# Shaping a minibinder against a bacterial solute-binding protein

The target was a bacterial solute-binding protein family 3/N-terminal domain-containing protein: MRKKFVLLVLTLLLAATSQNASWAGEILEKIKETGVITAGTRKDAIPFAYINDEGEWVGYSIDVLEIIRQDIEKKLGKPIQLKLVEVTPQNRFDKVKNREIDIECASSTFTWEREEMVDFSVSYFASGTKIFRKKGSDLGTIDSLAGRRIGVIPNTTNEQAIKIQQPAAILVPIKDRNEGLEKLNNGEIEAIAGDGIVLQGLRLENGNADKFEVVPEFPYMYEAYACMIPEDESAWRGMVNYSLVKFMEGIVSDQPQQVQMYEKWFGEETGVTPYSREAINDYFQGIVDGYEWIPLISY

The starting design was a 78-residue minibinder: RWRRKLRRLVQYFKALFRFFRKIAEKKFGDDDPRPEIKQAYRALFQFFLSQLSPFMKSYREEHGDDDEEIILLILSLL

Structure prediction before any mutation:
């Protein structure tokens, strides 16, 4: 009777400690066990992550996620599946923070406030806040925004950029850029604030190019795109960063495969070529150089 | 912890600065004093300052008000 009770107590203690150990912030271990990377991305952020005319979920950020999947598969020596989950500006931070998803890559901008909730990869693209407006509109300068109705997605860096630059702008909340387009067409708003390259993607869809413009030429505020990762996942973050840096180094070094992937989304024939290759290569080189930066003497 | 996150913030600023400078040089040349170039440089520095200020607040809450170590680190990274 005493031996069975002691064995039961020891079994319960071992189960409790094993359960706690299996949860100790190890996304890479979970991926190894399940064979699945669960990645959050967008359906409305052309050309980063969207649904194309064939109903396929595609984009630059999804191809980046596929590169990460391939590198993890090679590292682990077993098949790894990429499972895409739709996220929104309103839920993406909680989904990452609560580990409902392993990573989010779309058009998410690094900010220090966000860094306090989630961790970030190295940046893999540069953008900034602009507006999408009808041709012939007088909107563009900071001063021109005063008293004007500007559609913003709440809790985005675009909302923050407009508030900082022109506090007298009238911010009208929109759920997404498609709702923004409806309100712009019916006159409820006079412009949509967003990331310039994403707004350019919207402009090139559905014949919008003849009706609308993305202004100004230089954004109201610059932004760095990066993937969001749960905190305290240094091994997972290290693998993600390695994949991203290797990809960007391939672009800068003119490696055919990496250049072809970049040109698929931002080549001249796409119409979403906001930057020269020389300019974006300088950005990527800056990220690559910073990744290998060795800190001053550690103490 | 904070050293890694600060290095990343400085890395992003330096990469954005290279990127913007390249675009501006190609479009306007090195010696063009146009007001839109000056405003765009301001927007770039405002990005850095808008992130640095809340970072410094969080740092001081954790480590006290002695900023010398972090200022020297920022200067060494720039």
């Amino acid at each position: 009777m005493r031996k069975k009770f002691v064995l039961l107590v020891l079994t319960l203690l071992l189960a409790a400690t094993s359960q706690n150990a299996s949860w100790a912030g190890e996304i890479l271990e979970k991926i190894k066990e399940t064979g699945v990377i669960t990645a959050g991305t967008r359906k409305d952020a052309i050309p980063f992550a969207y649904i194309n005319d064939e109903g396929e979920w595609v984009g630059y950020s999804i191809d980046v996620l596929e590169i990460i999947r391939q590198d993890i598969e090679k590292k682990l020596g077993k098949p790894i599946q990429l499972k895409l989950v739709e996220v929104t500006p309103q839920n993406r931070f909680d989904k990452v923070k609560n580990r409902e998803i392993d990573i989010e890559c779309a058009s998410s901008t690094f900010t220090w406030e966000r860094e306090e909730m989630v961790d970030f990869s190295v940046s893999y693209f540069a953008s900034g806040t602009k507006i999408f407006r009808k041709k012939g509109s007088d909107l563009g300068t900071i001063d021109s925004l005063a008293g004007r109705r500007i559609g913003v997605i709440p809790n985005t860096t675009n909302e923050q950029a407009i508030k900082i630059q022109q506090p007298a702008a009238i911010l009208v909340p929109i759920k997404d850029r498609n709702e923004g387009l409806e309100k712009l067409n019916n006159g409820e708003i006079e412009a949509i604030a967003g990331d310039g390259i994403v707004l350019q993607g919207l402009r090139l869809e559905n014949g919008n190019a003849d009706k609308f413009e993305v202004v100004p030429e230089f954004p109201y505020m610059y932004e760095a795109y990066a993937c969001m990762i749960p905190e305290d996942e240094s091994a997972w973050r290290g693998m993600v960063n390695y994949s991203l840096v290797k990809f960007m180094e391939g672009i800068v070094s003119d490696q055919p495969q990496q250049v072809q992937m970049y040109e698929k989304w931002f080549g001249e024939e796409t119409g979403v070529t906001p930057y020269s290759r020389e300019a974006i290569n300088d950005y990527f080189q800056g990220i690559v150089d910073g990744y290998e930066w060795i800190p001053l003497i550690s103490y | 912890r904070w050293r890694r996150k600060l290095r990343r913030l400085v890395q992003y600023f330096k990469a954005l600065f290279r990127f913007f400078r390249k675009i501006a040089e190609k479009k306007f040349g090195d010696d063009d004093p146009r007001p839109e170039i000056k405003q765009a440089y301001r927007a770039l520095f405002q990005f850095f300052l808008s992130q640095l200020s809340p970072f410094m607040k969080s740092y001081r809450e954790e480590h006290g008000d002695d900023d010398e170590e972090i200022i020297l680190l920022i200067l060494s990274l720039l």

Binder helix 1 lay across target F110, Y222, Y283 and I287, a largely nonpolar surface bordered by charges, while helix 2 ran from target F218 to W112. All structures and binding outcomes here were predicted by computer, not measured. Each candidate was made from the parent, the best design so far, and compared with it.

## The aromatic patches and the start of helix 1

The first candidate, F47L, altered a helix 2 residue that only grazed target F110 and Y222. Carrying it, the binder was predicted to bind worse than the parent. No reliable complex emerged, and the sparse original contacts did not explain the loss.

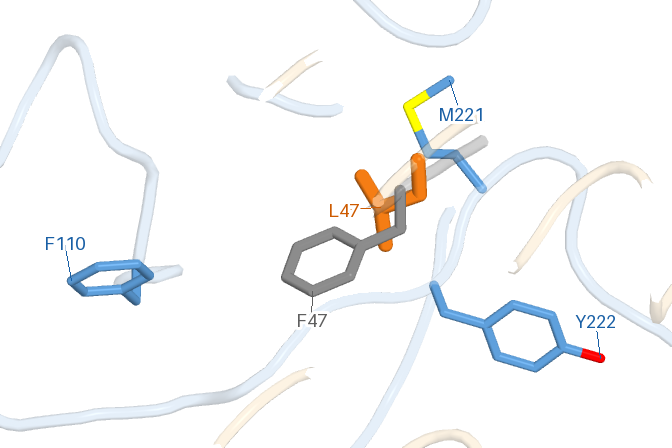
F47L near target F110, M221 and Y222, with the old side chain gray, the new one orange and target residues blue. In every panel, a dashed line is a polar contact in that particular model; the discussion ignores those that don't recur across predictions.

F55L replaced a helix 2 ring that rested against target W112. Predicted affinity fell far below the parent's. The binder could not be placed with confidence, but leucine probably made a poor substitute for packing between aromatic rings.

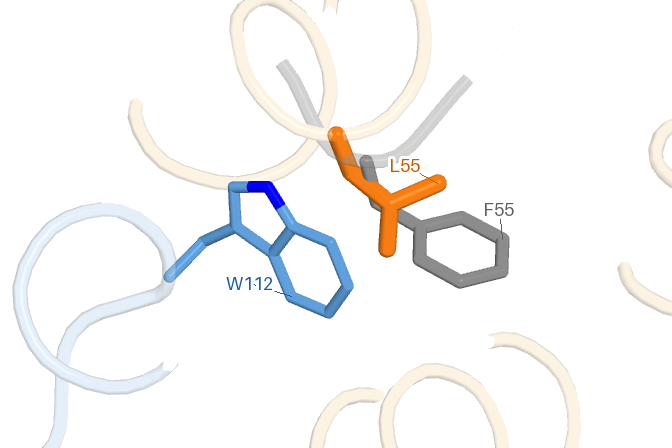
F55L beside target W112.

R3V changed a helix 1 residue with no consistent target contact. The variant's modelled grip was looser than before, and its placement was uncertain. Contacts offered no explanation, although β-branched valine may have destabilized the helix.

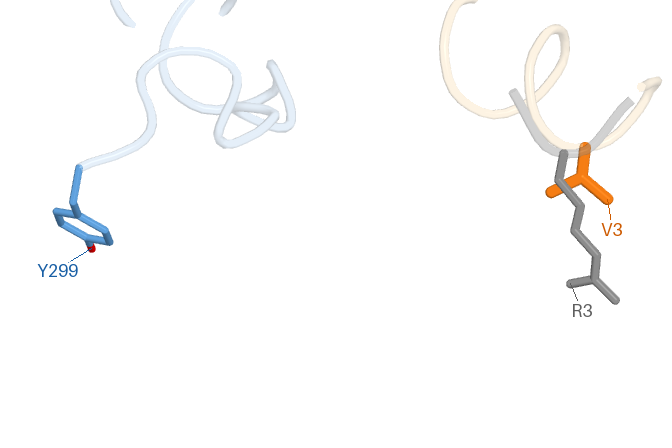
R3V shown with target Y299.

F20W enlarged a helix 1 ring lying against target F218 and Y222. Computed binding strength seemed level with the parent's, so the mutation was not kept. Tryptophan also reached target P219 and Y275, but the broader contact apparently brought no net benefit.

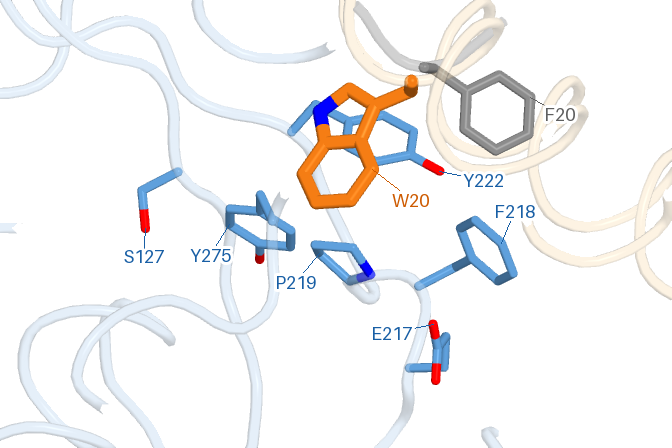
F20W among target F218, P219, Y222 and Y275.

R4N removed a helix 1 arginine that formed a salt bridge with target D119 and lay against the like-charged target R237. The mutation weakened predicted affinity and left no dependable structure. The salt bridge was perhaps worth more than any relief from repulsion.

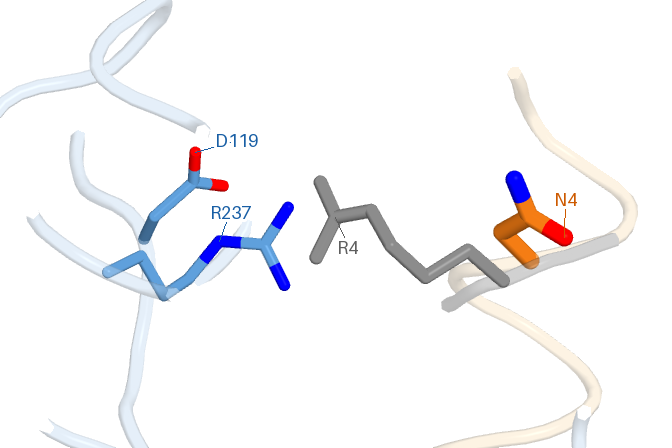
R4N near target D119 and R237.

## The surface around target Y222

A43G removed a helix 2 methyl group that touched target Y222. When it was introduced, predicted binding improved, and this candidate became the parent. Glycine only skimmed the surface, but binder E36 and Q39 gained contacts with target F218, and binder R42 with target I142. Helix 2 may have settled closer.

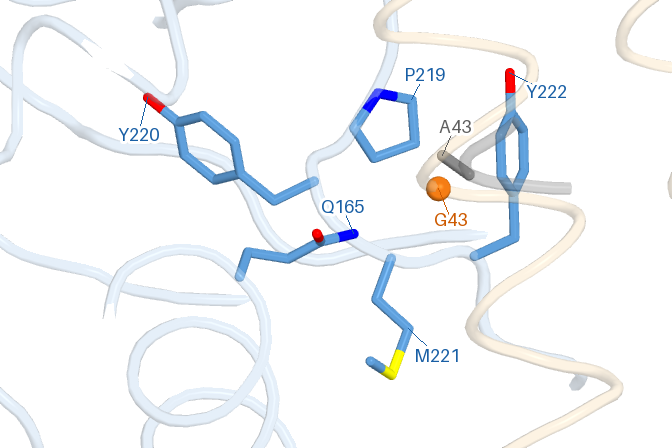
A43G near target Q165, P219, Y220, M221 and Y222.

F19M replaced a helix 1 ring nestled among target A126, Y222, Y275, A279, I280 and Y283. With methionine, the binder was expected to bind better than the parent, and the mutation was carried forward. It retained these neighbors except Y222, suggesting that a flexible hydrophobic chain fitted the pocket with less strain.

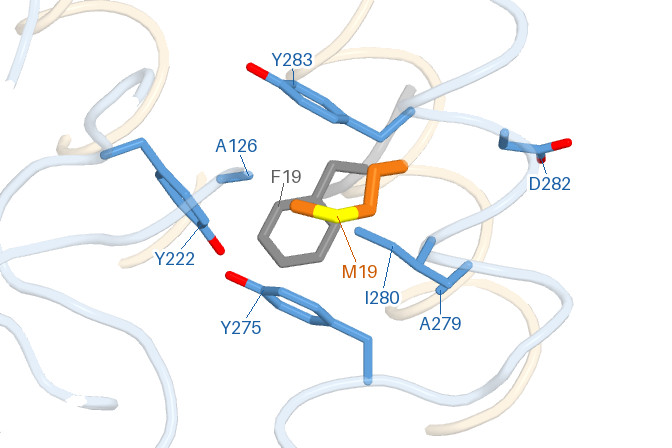
F19M among target A126, Y275, A279, I280 and Y283.

Q46K put a charge on helix 2, where glutamine touched target I164 and M221. Computed affinity decreased relative to the parent. Lysine instead hydrogen-bonded to target Q165, while binder R42 lost touch with target I142. The new bond probably did not repay the lost packing.

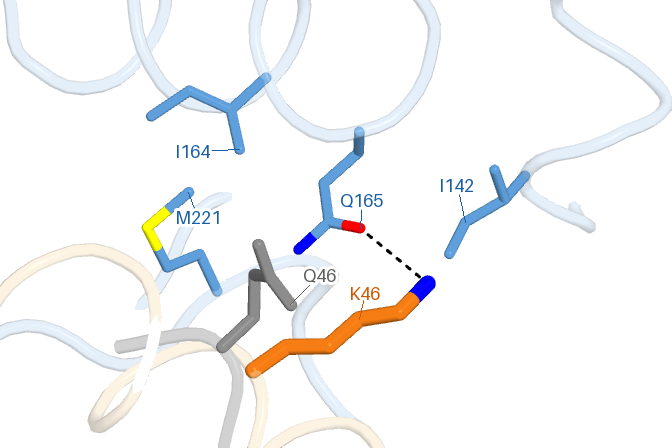
Q46K near target I142, I164, Q165 and M221.

## The helix 1 face and its charged borders

The next candidate combined R1F, Q11P, K27R and E36L. Binder R1 had formed salt bridges with target E231 and D232, and binder K27 with target E217; binder Q11 touched target G290, and binder E36 brushed target F218. The predicted grip was far looser than before, with no trustworthy pose. Proline within helix 1 or the loss of R1's charge could have been responsible, but neither was tested alone.

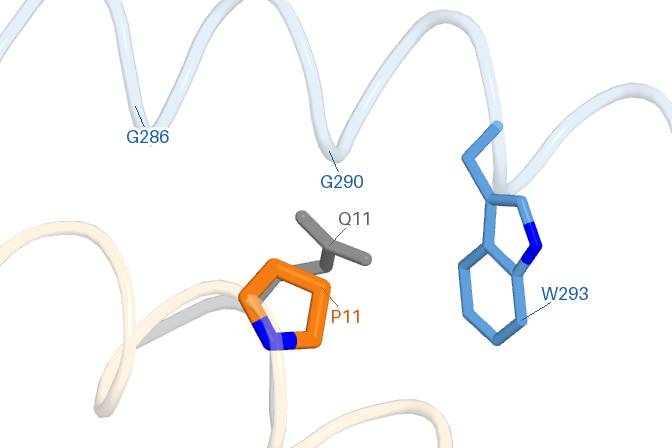
Q11P near target G286, G290 and W293.

R8D, Y12H, A15P and R18N were made together on helix 1. Binder R8 had paired with target E115 and D119, close to target R237. Binder Y12 contacted target F110, A224 and the S121–S123 stretch; binder A15 touched target Y283, G286 and I287; and binder R18 bonded to target D289 and the D282 backbone.

Modelled binding strength seemed about equal to that of the parent, which was retained. Aspartate paired with target R237, although near the like-charged target E115. Histidine hydrogen-bonded to target S123, proline kept alanine's neighbors, and asparagine made no lasting contact. Gains and losses may have cancelled.

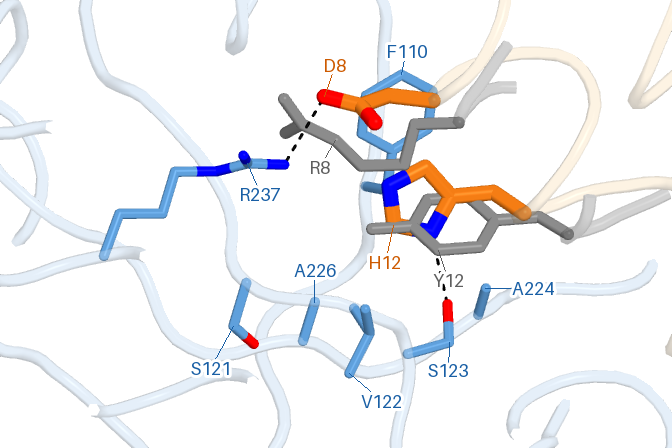
Y12H and R8D with target F110, V122, S123 and R237.

Y12H was then tried alone, replacing the tyrosine that touched target F110, V122, S123 and A224 and bonded to the target S121 backbone. It lowered predicted affinity. Histidine lost that bond and the V122 contact without bonding to S123, so its fit probably depended on accompanying mutations.

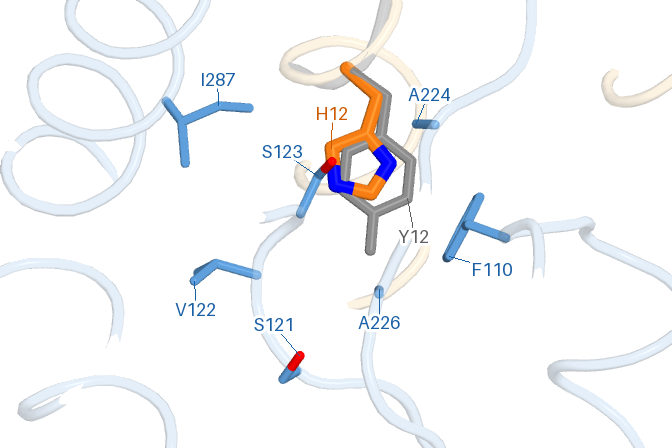
Y12H among target F110, S121, V122, S123 and A224.

R18S, F20I, A40W and Q51D spanned both helices. Binder R18 had paired with target D289, binder F20 and A40 touched target F218, and binder Q51 contacted target T111 and the W112 backbone. When they were introduced, computed binding was essentially unchanged, and none was kept. Serine bonded to target D282, isoleucine met target Y222, and the other replacements retained their partners. Salt bridges lost at binder positions 4, 5 and 18 may have offset new packing.

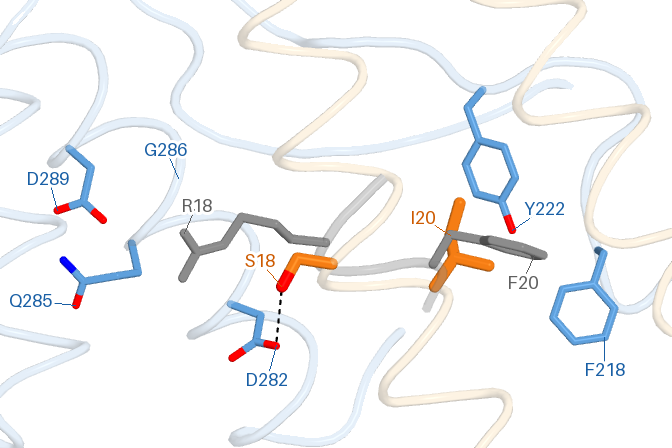
R18S and F20I with target F218, Y222, D282 and D289.

R8D, Y12H and A15P returned, this time with K27Y, which replaced a lysine paired with target E217. Carrying all four, the binder was predicted to bind better, and it became the parent. Aspartate again paired with target R237, histidine bonded to target S123, and proline preserved its site's packing. Tyrosine lay against target F218, while binder L9 and F13 gained contacts with target W112 and F110, respectively. The advantage over the earlier combination could have come from adding Y27, keeping R18, or both.

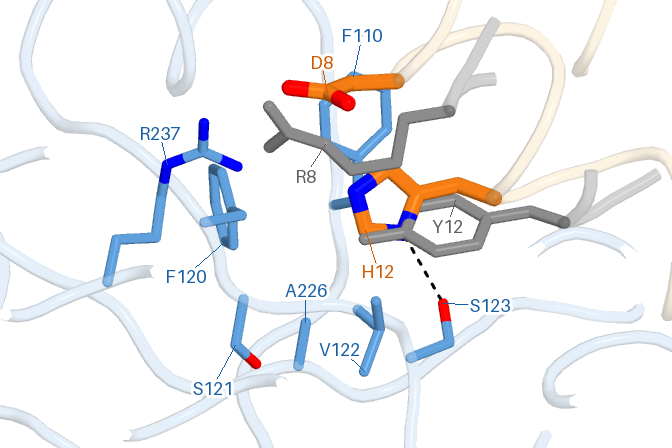
Y12H and R8D beside target F110, V122, S123 and R237.

## Target W112 and the central surface

P54G replaced a helix 2 proline resting on target W112. Predicted affinity increased relative to the parent, and the mutation was kept. The glycine backbone and binder S58 both gained hydrogen bonds to target W112. Removing proline's rigid ring probably let this stretch adjust around the tryptophan.

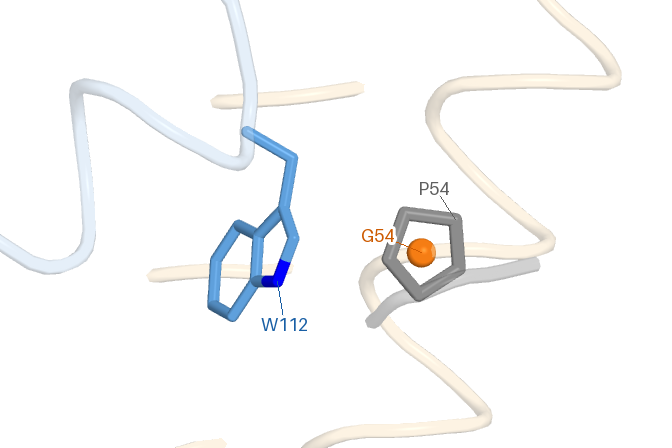
P54G beside target W112.

Another candidate combined R4E, L9F, L16Y and L44D. Binder R4 had paired with target D119, binder L9 touched target F110 and W112, and binder L16 and L44 met target Y222, with L16 also reaching target A126, E223, A224 and Y283. The modelled grip was far looser than before. The binder shifted: glutamate made no stable contact, phenylalanine grazed target F110, tyrosine retained only target Y222, and aspartate bonded to that residue's backbone. Charge reversal, crowding or burial of an acid could each have contributed.

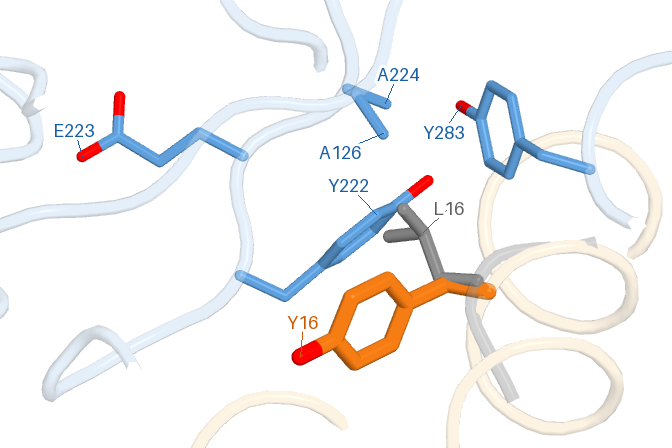
L16Y among target A126, Y222, E223, A224 and Y283.

## The whole interface

The best design carried R8D, Y12H, A15P, F19M, K27Y, A43G and P54G, and was predicted to bind far better than the start, with a confidently modelled interface: RWRRKLRDLVQHFKPLFRMFRKIAEKYFGDDDPRPEIKQAYRGLFQFFLSQLSGFMKSYREEHGDDDEEIILLILSLL

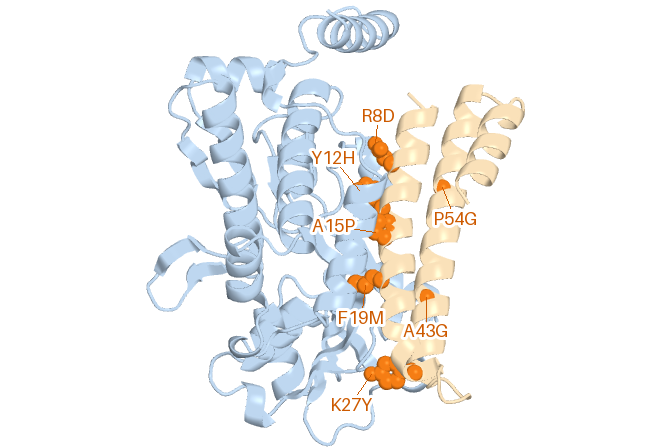
The final complex, with the target pale blue, the binder pale orange and side chains that differ from the start as orange spheres.

The predictions favored a hydrophobic center, with methionine at binder position 19 and leucines retained at 16 and 44, although those leucines were changed only in a group. On helix 2 they favored phenylalanine over leucine at 47 and especially 55, and glycine at 43 and 54, near target Y222 and W112. Binder D8, H12, P15 and Y27 were favored as a set, supplying polar partners for target R237 and S123 and packing against target Y283 and F218. At the borders, binder R4 and R18 matched target acids, though R18 was replaceable in some combinations.

The predictions argued against valine at binder position 3, losing the positive charge at 4, lysine at 46, and histidine at 12 without its accompanying mutations.